# Replacing side chains in a minibinder against BUD32

The target is BUD32, a subunit of the EKC/KEOPS complex, from Dothideomycetes: MPVVLDTDLTTVVDMTRAKNIAVDKIDKSLWHLQDSDRILKRGPNVKVSEAEALRFVASLTHVPVPQVFGAYEKDGIGNIFMSRVKGRPLYDVLYIMDEVQMERVTEQLSGFVRSWMDLRGDFFGSMGFKPCHDIFFQHLPAINMPHREYGPFRSRTEYCNGLIDALQNSRPNGLFDANDAHLIERIQRLGDGCAVFCHGDLTPDNILVDDQLNVVAVVDMGVSGFSIPEREYFEAKSRARNAVWSSMIDRIIPKIPDGTYALLSELELELVRYSGL

The starting design is a minibinder of 73 residues: MIEKVYEILGWEPPFEKEDEELVRKFLKEFLEAAKNPENRYKAAVRFLRKIAFLSGRSPTKRMVNDLIKIAEE

Backbone model:
């Protein structure tokens, strides 16, 4: 994967000439670099693998994503330099789109999602053979259980074993109860399958539209990577907190069987049931 | 109270029972920690980070302040 720059004094950005355009956010910042008219995404949770994902998608699809100019990590702080895309979040126009506009946005997004889900990988994990950022692996462990990373995995079977490992780590003292046996059996039956590229955080906030309400960018690939195909629909649908968007998802992302959705929903609930302080 | 939390988060109906269970659990943890005024900010941020996995929306300073107001009442 192209990208990954070491830190270099000649690439140090003069922050006195940058304007923070995300002042109200807690976990990350976006800076408009006024001299170059570029965006710097910076923070402790910003990963170089996100920049790799943006380049990967841009090189192999027609999905509109910001152009990556460079990325590095210094003192635990990730930095990604990218093109500035003019537009507004789909979230801001969700209730004002008429039926024709909504159909057009839906068709554009459907095409983009299918494009990146056609990209196959030989592992399950984030770009560069790094740990998974799927929601199932992001929950706090039970109290007195260790924090862990999960993945990368070389097969769907290993991925499913990872889900079971995460479930065990979510239990007090790592001890499964009687109800867990049935859930474990169902996870083991998810079967074979390839890894496909997933965005993992497809929400109206991460989709930019222009004044004509055409999609001009898909952003925020911080949790993207190769995963089970079911991930894209599940994570988008289970986190859709708006009825309009929830309905659009069924037309944008390939729907998964109801039984599979129910399994993943139950797993997510159980993963957080004993979440520690 | 949970309705105020949904409003702060920008969540709209329908609300799933499984989501409500998680939100009530995390809200209870937040309120317990927020009994000590010195812990309110940290507790609110922690609550929002747990909920971020469920909501698809990044936590904001306004959300933190609104949660602190709930704990003060």

The site on the target includes a largely charged loop from Val23 to Lys28, a patch formed by Ile135, Gln138 and His139, a loop carrying Arg241, and a helix leading into the tail that ends at Leu277. The binder meets it with two loops and parts of helices 2, 3 and 4.

All structures and changes in binding described here are computed predictions that no measurement has confirmed. Each design is made from, and compared with, the working design, meaning the best one so far. Replacements always refer to the binder.

## Design 1: Glu12Trp/Phe53Trp

Glu12Trp/Phe53Trp is expected to reduce affinity sharply. In the starting binder, loop residue Glu12 hydrogen bonds to the target's Tyr95 and Asn242, while Phe53 in helix 3 rests against the target's Ile135, Gln138 and His139. With both tryptophans present, the binder cannot be placed reliably. Lost polar bonds or crowding by the larger rings could be responsible, and neither replacement is kept.

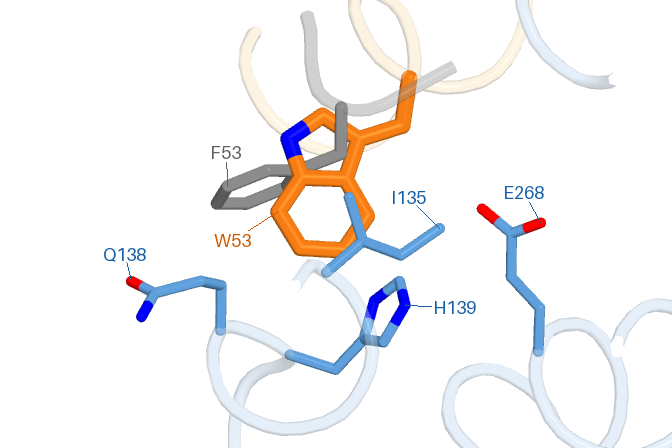
Phe53Trp, with the old side chain in gray, the new one in orange, and target residues Ile135, Gln138, His139 and Glu268 in blue. Dashes in these pictures mark polar contacts in a single prediction; a bond that most other predictions lack is treated as absent in the text.

## Design 2: Lys25Ala/Arg49Tyr

Lys25Ala/Arg49Tyr is expected to reduce affinity greatly. The pair removes positive charge from two helices: binder Arg49 in helix 3 forms a salt bridge with target Asp27, and binder Lys25 in helix 2 grazes the target's Val272, Arg273 and Ser275. No dependable model of the new complex emerges, so the effects cannot be separated. The starting design stays.

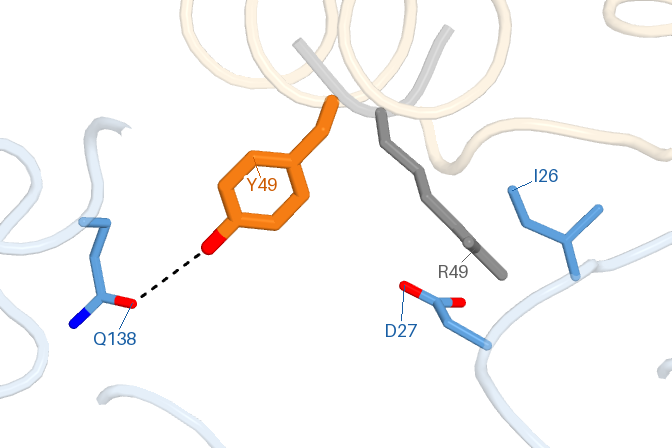
Arg49Tyr beside target residues Ile26, Asp27 and Gln138.

## Design 3: Glu21Ser/Arg49Glu/Phe53Leu

With Glu21Ser/Arg49Glu/Phe53Leu, predicted affinity is about unchanged. Binder position 21 in helix 2 makes no lasting contact as either residue, and Leu53 covers the same target patch as the phenylalanine. Glu49 gives up the salt bridge to target Asp27, which suggests that the bridge is dispensable, unless the other replacements compensate. The set is not carried forward.

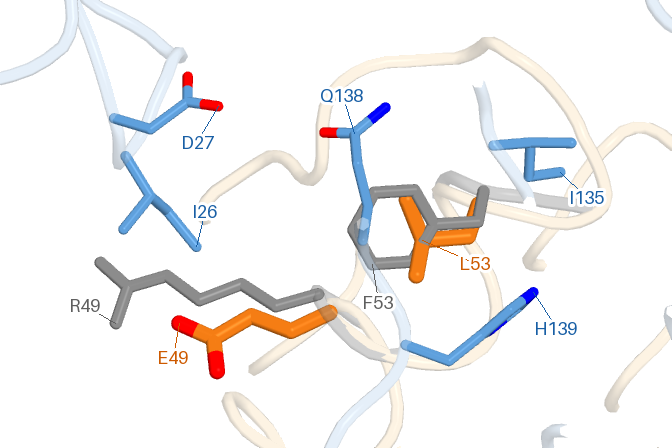
Phe53Leu and Arg49Glu with target residues Ile26, Asp27, Ile135, Gln138 and His139.

## Design 4: Trp11Ile/Phe26Ser

Trp11Ile/Phe26Ser is expected to reduce affinity by a wide margin. The binder's loop residue Trp11 lies against target Arg241, while its Phe26 in helix 2 only brushes target Val272. Without these rings, the binder's position becomes uncertain. Aromatic faces pair well with arginine, so losing Trp11 may matter, but serine could also disturb the binder's own packing. Both replacements are dropped.

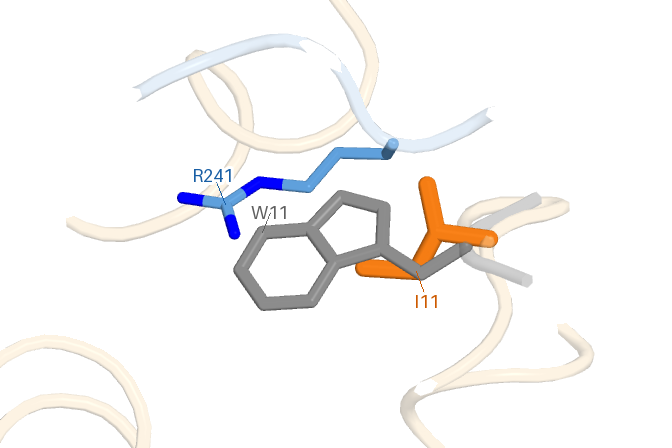
Trp11Ile near target Arg241, with the variant laid onto the earlier design's pose.

## Design 5: Trp11Tyr

On its own, Trp11Tyr is expected to reduce affinity. Tyrosine is still aromatic, yet the model no longer settles on a clear binding arrangement. A reasonable inference is that target Arg241 is better served by the broad indole of tryptophan than by a single ring. The working design keeps Trp11.

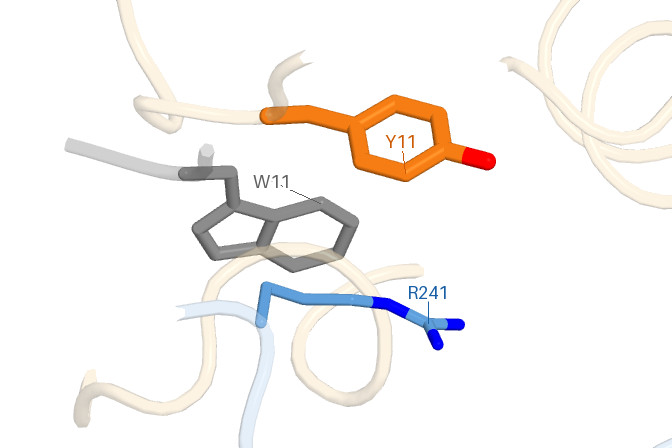
Trp11Tyr next to target Arg241.

## Design 6: Leu48Ala

Leu48Ala is expected to enhance affinity. Neither side chain at this helix 3 position makes steady contact with the target, but the surrounding interface shifts. Binder Phe26 and Phe47 now meet target Leu277, and binder Arg49 lies against target Asp27, while binder Val45 leaves target Ile26. The small, helix-friendly alanine may let the helices settle differently against the target's tail. This becomes the working design.

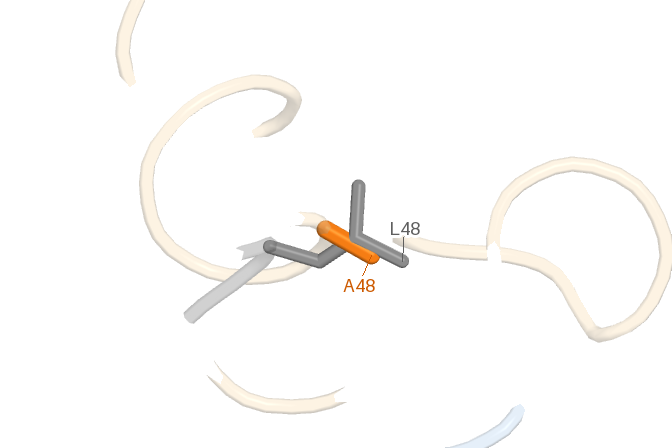
Leu48Ala, with no target residue close enough to be drawn.

## Design 7: Gly10Gln/Lys25Thr/Lys50Phe

For Gly10Gln/Lys25Thr/Lys50Phe, a large reduction in affinity is expected. In the working design, binder Lys25 runs along target Arg273 and hydrogen bonds to the backbone of target Ser275, whereas the shorter threonine hardly reaches the surface. In helix 3, Phe50 loses the lysine's contact with target Leu277, and loop residue Gln10 loses the glycine's faint contact with target Arg241. Any of these losses may contribute, and the set is discarded.

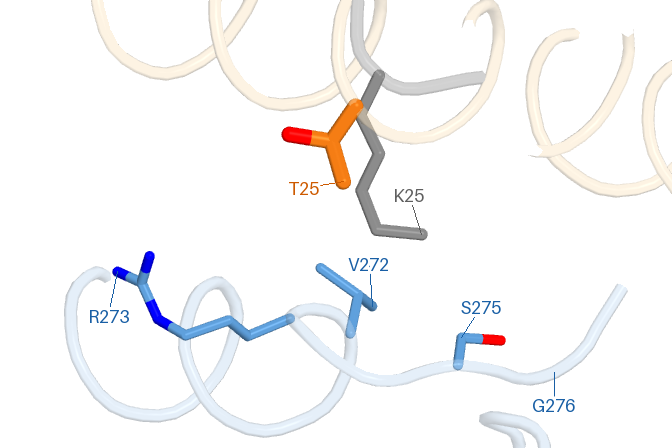
Lys25Thr with target residues Val272, Arg273, Ser275 and Gly276.

## Design 8: Glu12Asp/Thr60Tyr

Glu12Asp/Thr60Tyr is expected to reduce affinity steeply. Beforehand, binder Glu12 hydrogen bonds to target Tyr95, and binder Thr60, in the loop before helix 4, touches target Lys25. Afterward, the complex is too uncertain for contacts to be read. Aspartate keeps the charge but may fall short of the target's Tyr95, and tyrosine may be too bulky at position 60. The working design is unchanged.

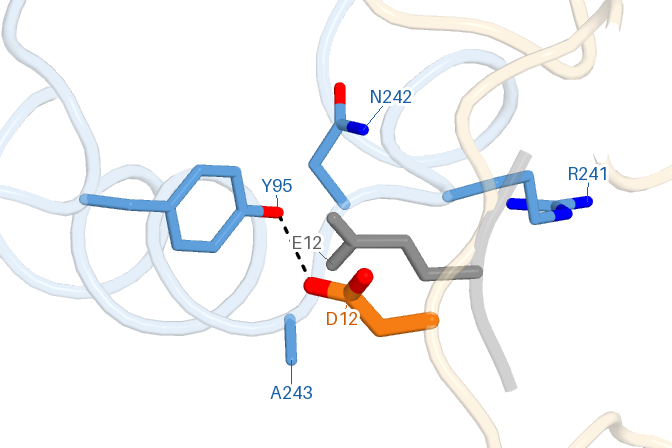
Glu12Asp among target residues Tyr95, Arg241, Asn242 and Ala243.

## Design 9: Glu18Arg/Leu54Phe

Together, Glu18Arg/Leu54Phe are expected to enhance affinity. Binder Glu18 in helix 2 has no stable partner on the target, but arginine forms a salt bridge with target Glu268 and lies along target Ser265 and Leu269, despite approaching the like charge of target Arg241.

In helix 3, Phe54 keeps the backbone hydrogen bond to target Arg241 and adds contact with target His139 and Glu268. Nearby, binder Glu21 meets target Leu269 as binder Leu22 leaves target Val272. Both the charge pairing and the larger ring plausibly help, and both are carried forward.

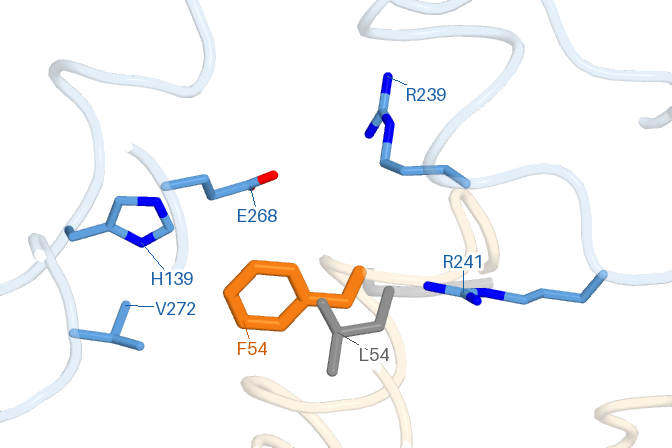
Leu54Phe with target residues His139, Arg239, Arg241, Glu268 and Val272.

## Design 10: Ala33Ile

Ala33Ile is expected to leave affinity much as it is. The alanine in helix 2 makes no steady target contact, and isoleucine only skims target Leu277. Binder Lys25 gains a hydrogen bond to the backbone of target Arg273, but these additions seem too marginal to matter. The working design retains alanine.

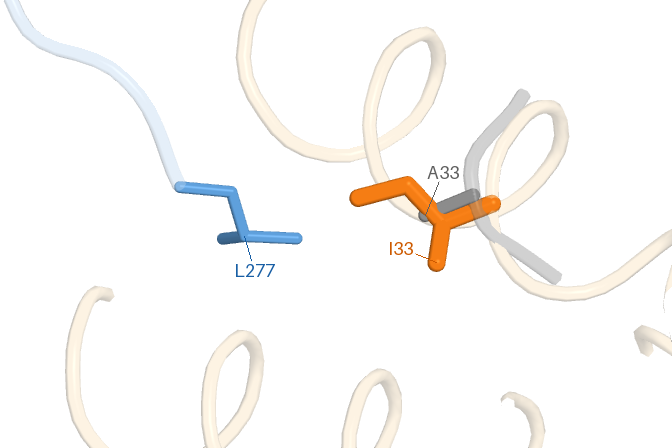
Ala33Ile near target Leu277.

## Design 11: Trp11Tyr/Thr60Ser

Trp11Tyr/Thr60Ser is expected to reduce affinity strongly and is not kept. Binder Tyr11 still rests on target Arg241, and Ser60 trades the threonine's contact with target Lys25 for a hydrogen bond to target Asp24. Although binder Lys61 and Arg62 also gain contacts with that aspartate, Glu29, Phe53 and Phe54 lose theirs with target Leu277, Gln138 and His139, respectively. Design 5 makes the tyrosine the likelier cause.

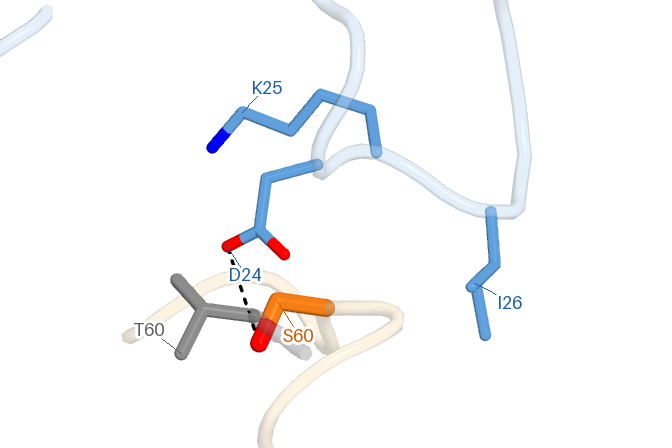
Thr60Ser beside target residues Asp24, Lys25 and Ile26.

## Design 12: Trp11Tyr/Asn39Lys

With Trp11Tyr/Asn39Lys, affinity is expected to fall greatly. Binder position 39 in helix 3 has no regular target contact before or after. Tyr11 adds a hydrogen bond to target Arg241, but binder Phe54 loses its backbone bond to that residue and its contact with target His139. A new hydrogen bond apparently cannot make up for the indole and the arrangement around it. Neither replacement is adopted.

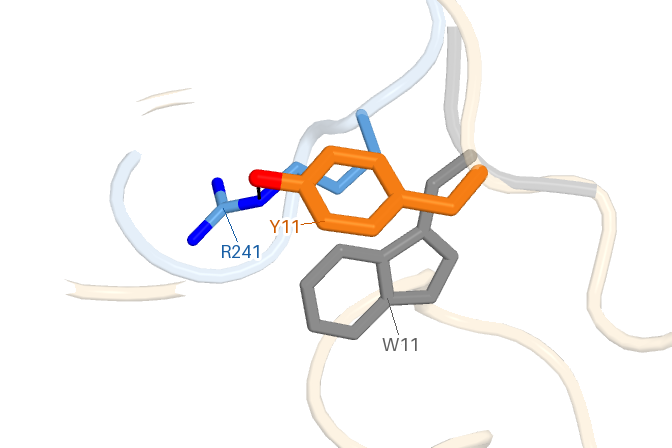
Trp11Tyr and the target's Arg241.

## Design 13: Arg46Ala/Lys50Arg/Thr60Ser

Arg46Ala/Lys50Arg/Thr60Ser is expected to enhance affinity. Binder positions 46 and 50 both stay in contact with target Leu277. Arg50 also reaches target Leu140 and hydrogen bonds to target Ser275 and the backbone of Gly276, as suits a longer side chain with several donors.

Binder Ser60 touches the target only lightly, while neighboring Lys61 settles against target Asp24. Binder Lys25 gains a bond to the backbone of target Arg273, though binder Arg57 nears the positive charge of target Lys25. Arg50 offers the clearest explanation but is not tested alone. All three replacements enter the working design.

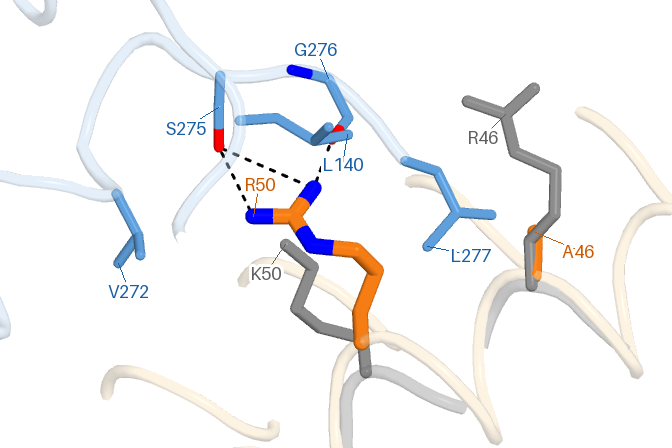
Lys50Arg and Arg46Ala with target residues Leu140, Val272, Ser275, Gly276 and Leu277.

## Design 14: Asp19Gln/Lys25Ser

Asp19Gln/Lys25Ser is expected to reduce affinity severely. In helix 2, binder Asp19 forms a salt bridge with target Arg241, and binder Lys25 bonds to the target backbone at Arg273 and Ser275. Glutamine lacks the charge for the first role, and serine probably lacks the reach for the second. The variant has no trustworthy placement on the target and is set aside.

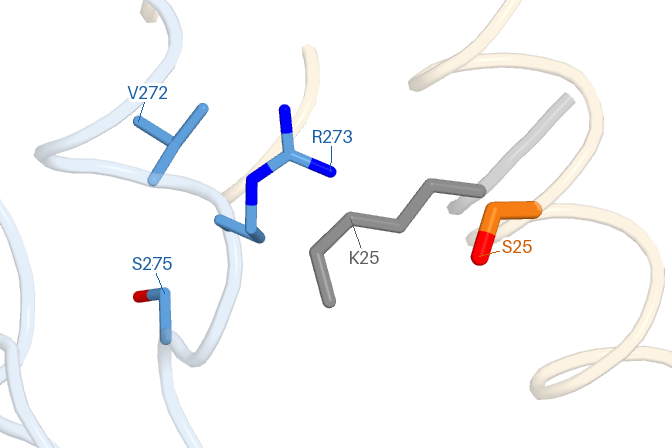
Lys25Ser near target residues Val272, Arg273 and Ser275.

## Design 15: Glu12Gln/Phe53Leu

From Glu12Gln/Phe53Leu, enhanced affinity is expected. Binder Gln12 has glutamate's length and preserves the hydrogen bond to target Tyr95 and the backbone pairing with target Arg241, though contact with target Asn242 fades. Leu53 holds the phenylalanine's patch and adds a backbone hydrogen bond to target Arg239.

Binder Pro13 and Pro14 now engage target Ala243, and binder Glu16 meets target Ser238, while binder Lys25 loses its bond to target Arg273. Since Leu53 also appears in the neutral Design 3, the gain may come from glutamine or depend on the changed surroundings. Both replacements are kept.

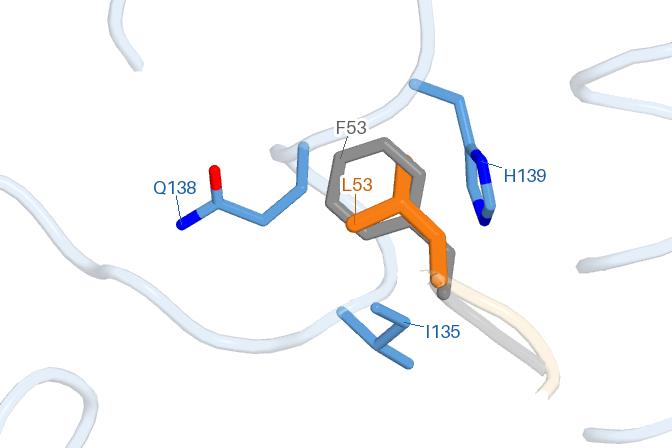
Phe53Leu against target residues Ile135, Gln138 and His139.

## Design 16: Phe54Tyr/Ser60Asp

Phe54Tyr/Ser60Asp is expected to reduce affinity. Binder Tyr54 hydrogen bonds to target His139 and reaches target Ile135 but leaves target Val272. Position 60 shifts from target Asp24 to target Lys25, and binder Arg18 and Asp19 lose contacts with target Ser265 and Arg241, respectively. Burying a hydroxyl or placing an acid near the target's Asp24 may be costly, but the mixed contacts do not settle the cause. The pair is dropped.

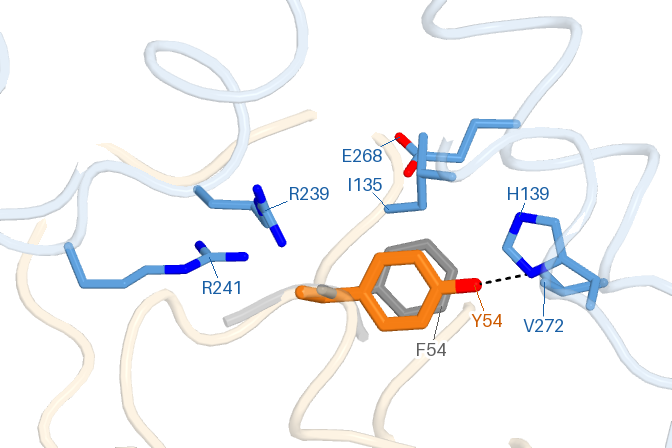
Phe54Tyr among target residues Ile135, His139, Arg239, Arg241, Glu268 and Val272.

## The final design

Design 15 is the best overall, with this sequence: MIEKVYEILGWQPPFEKRDEELVRKFLKEFLEAAKNPENRYKAAVAFARRIALFSGRSPSKRMVNDLIKIAEE

It carries Glu12Gln/Glu18Arg/Arg46Ala/Leu48Ala/Lys50Arg/Phe53Leu/Leu54Phe/Thr60Ser. These replacements are expected to enhance affinity greatly over the start, and the interface is modelled with confidence.

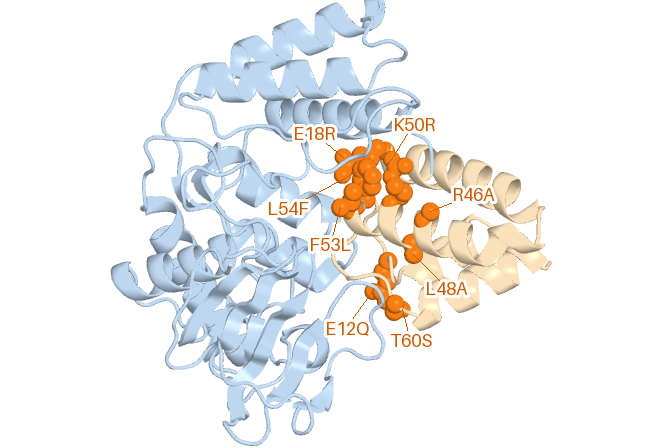
The whole final complex, with the target in pale blue, the binder in pale orange, and side chains that differ from the start as orange spheres.

## What this target wants from a binder

The predictions favor a binder that surrounds target Arg241 with tryptophan at position 11, an acid at 19, and backbone hydrogen bonds from 12 and 54. Glutamine at 12 has the reach for target Tyr95. Leucine at 53 and phenylalanine at 54 suit the surface around target His139, and arginine at 18 complements target Glu268.

At the target's tail, the models favor long, positive hydrogen bond donors, lysine at binder position 25 and arginine at 50. Binder Phe26 and Phe47 lie against target Leu277, apparently helped by a small residue at 48. On the other side, binder Arg57 holds target Tyr91 and Asp205, and the backbone of binder Pro59 and Lys61 pairs with target Ile26 and Asp24, although no replacement tests those three positions.

The predictions argue most directly against tyrosine at binder position 11. Less certainly, because the replacements come in groups, they disfavor shortening binder Lys25, neutralizing Asp19, and placing aspartate or tryptophan at 12, phenylalanine at 50, tryptophan at 53, tyrosine at 54, or a bulky or acidic side chain at 60.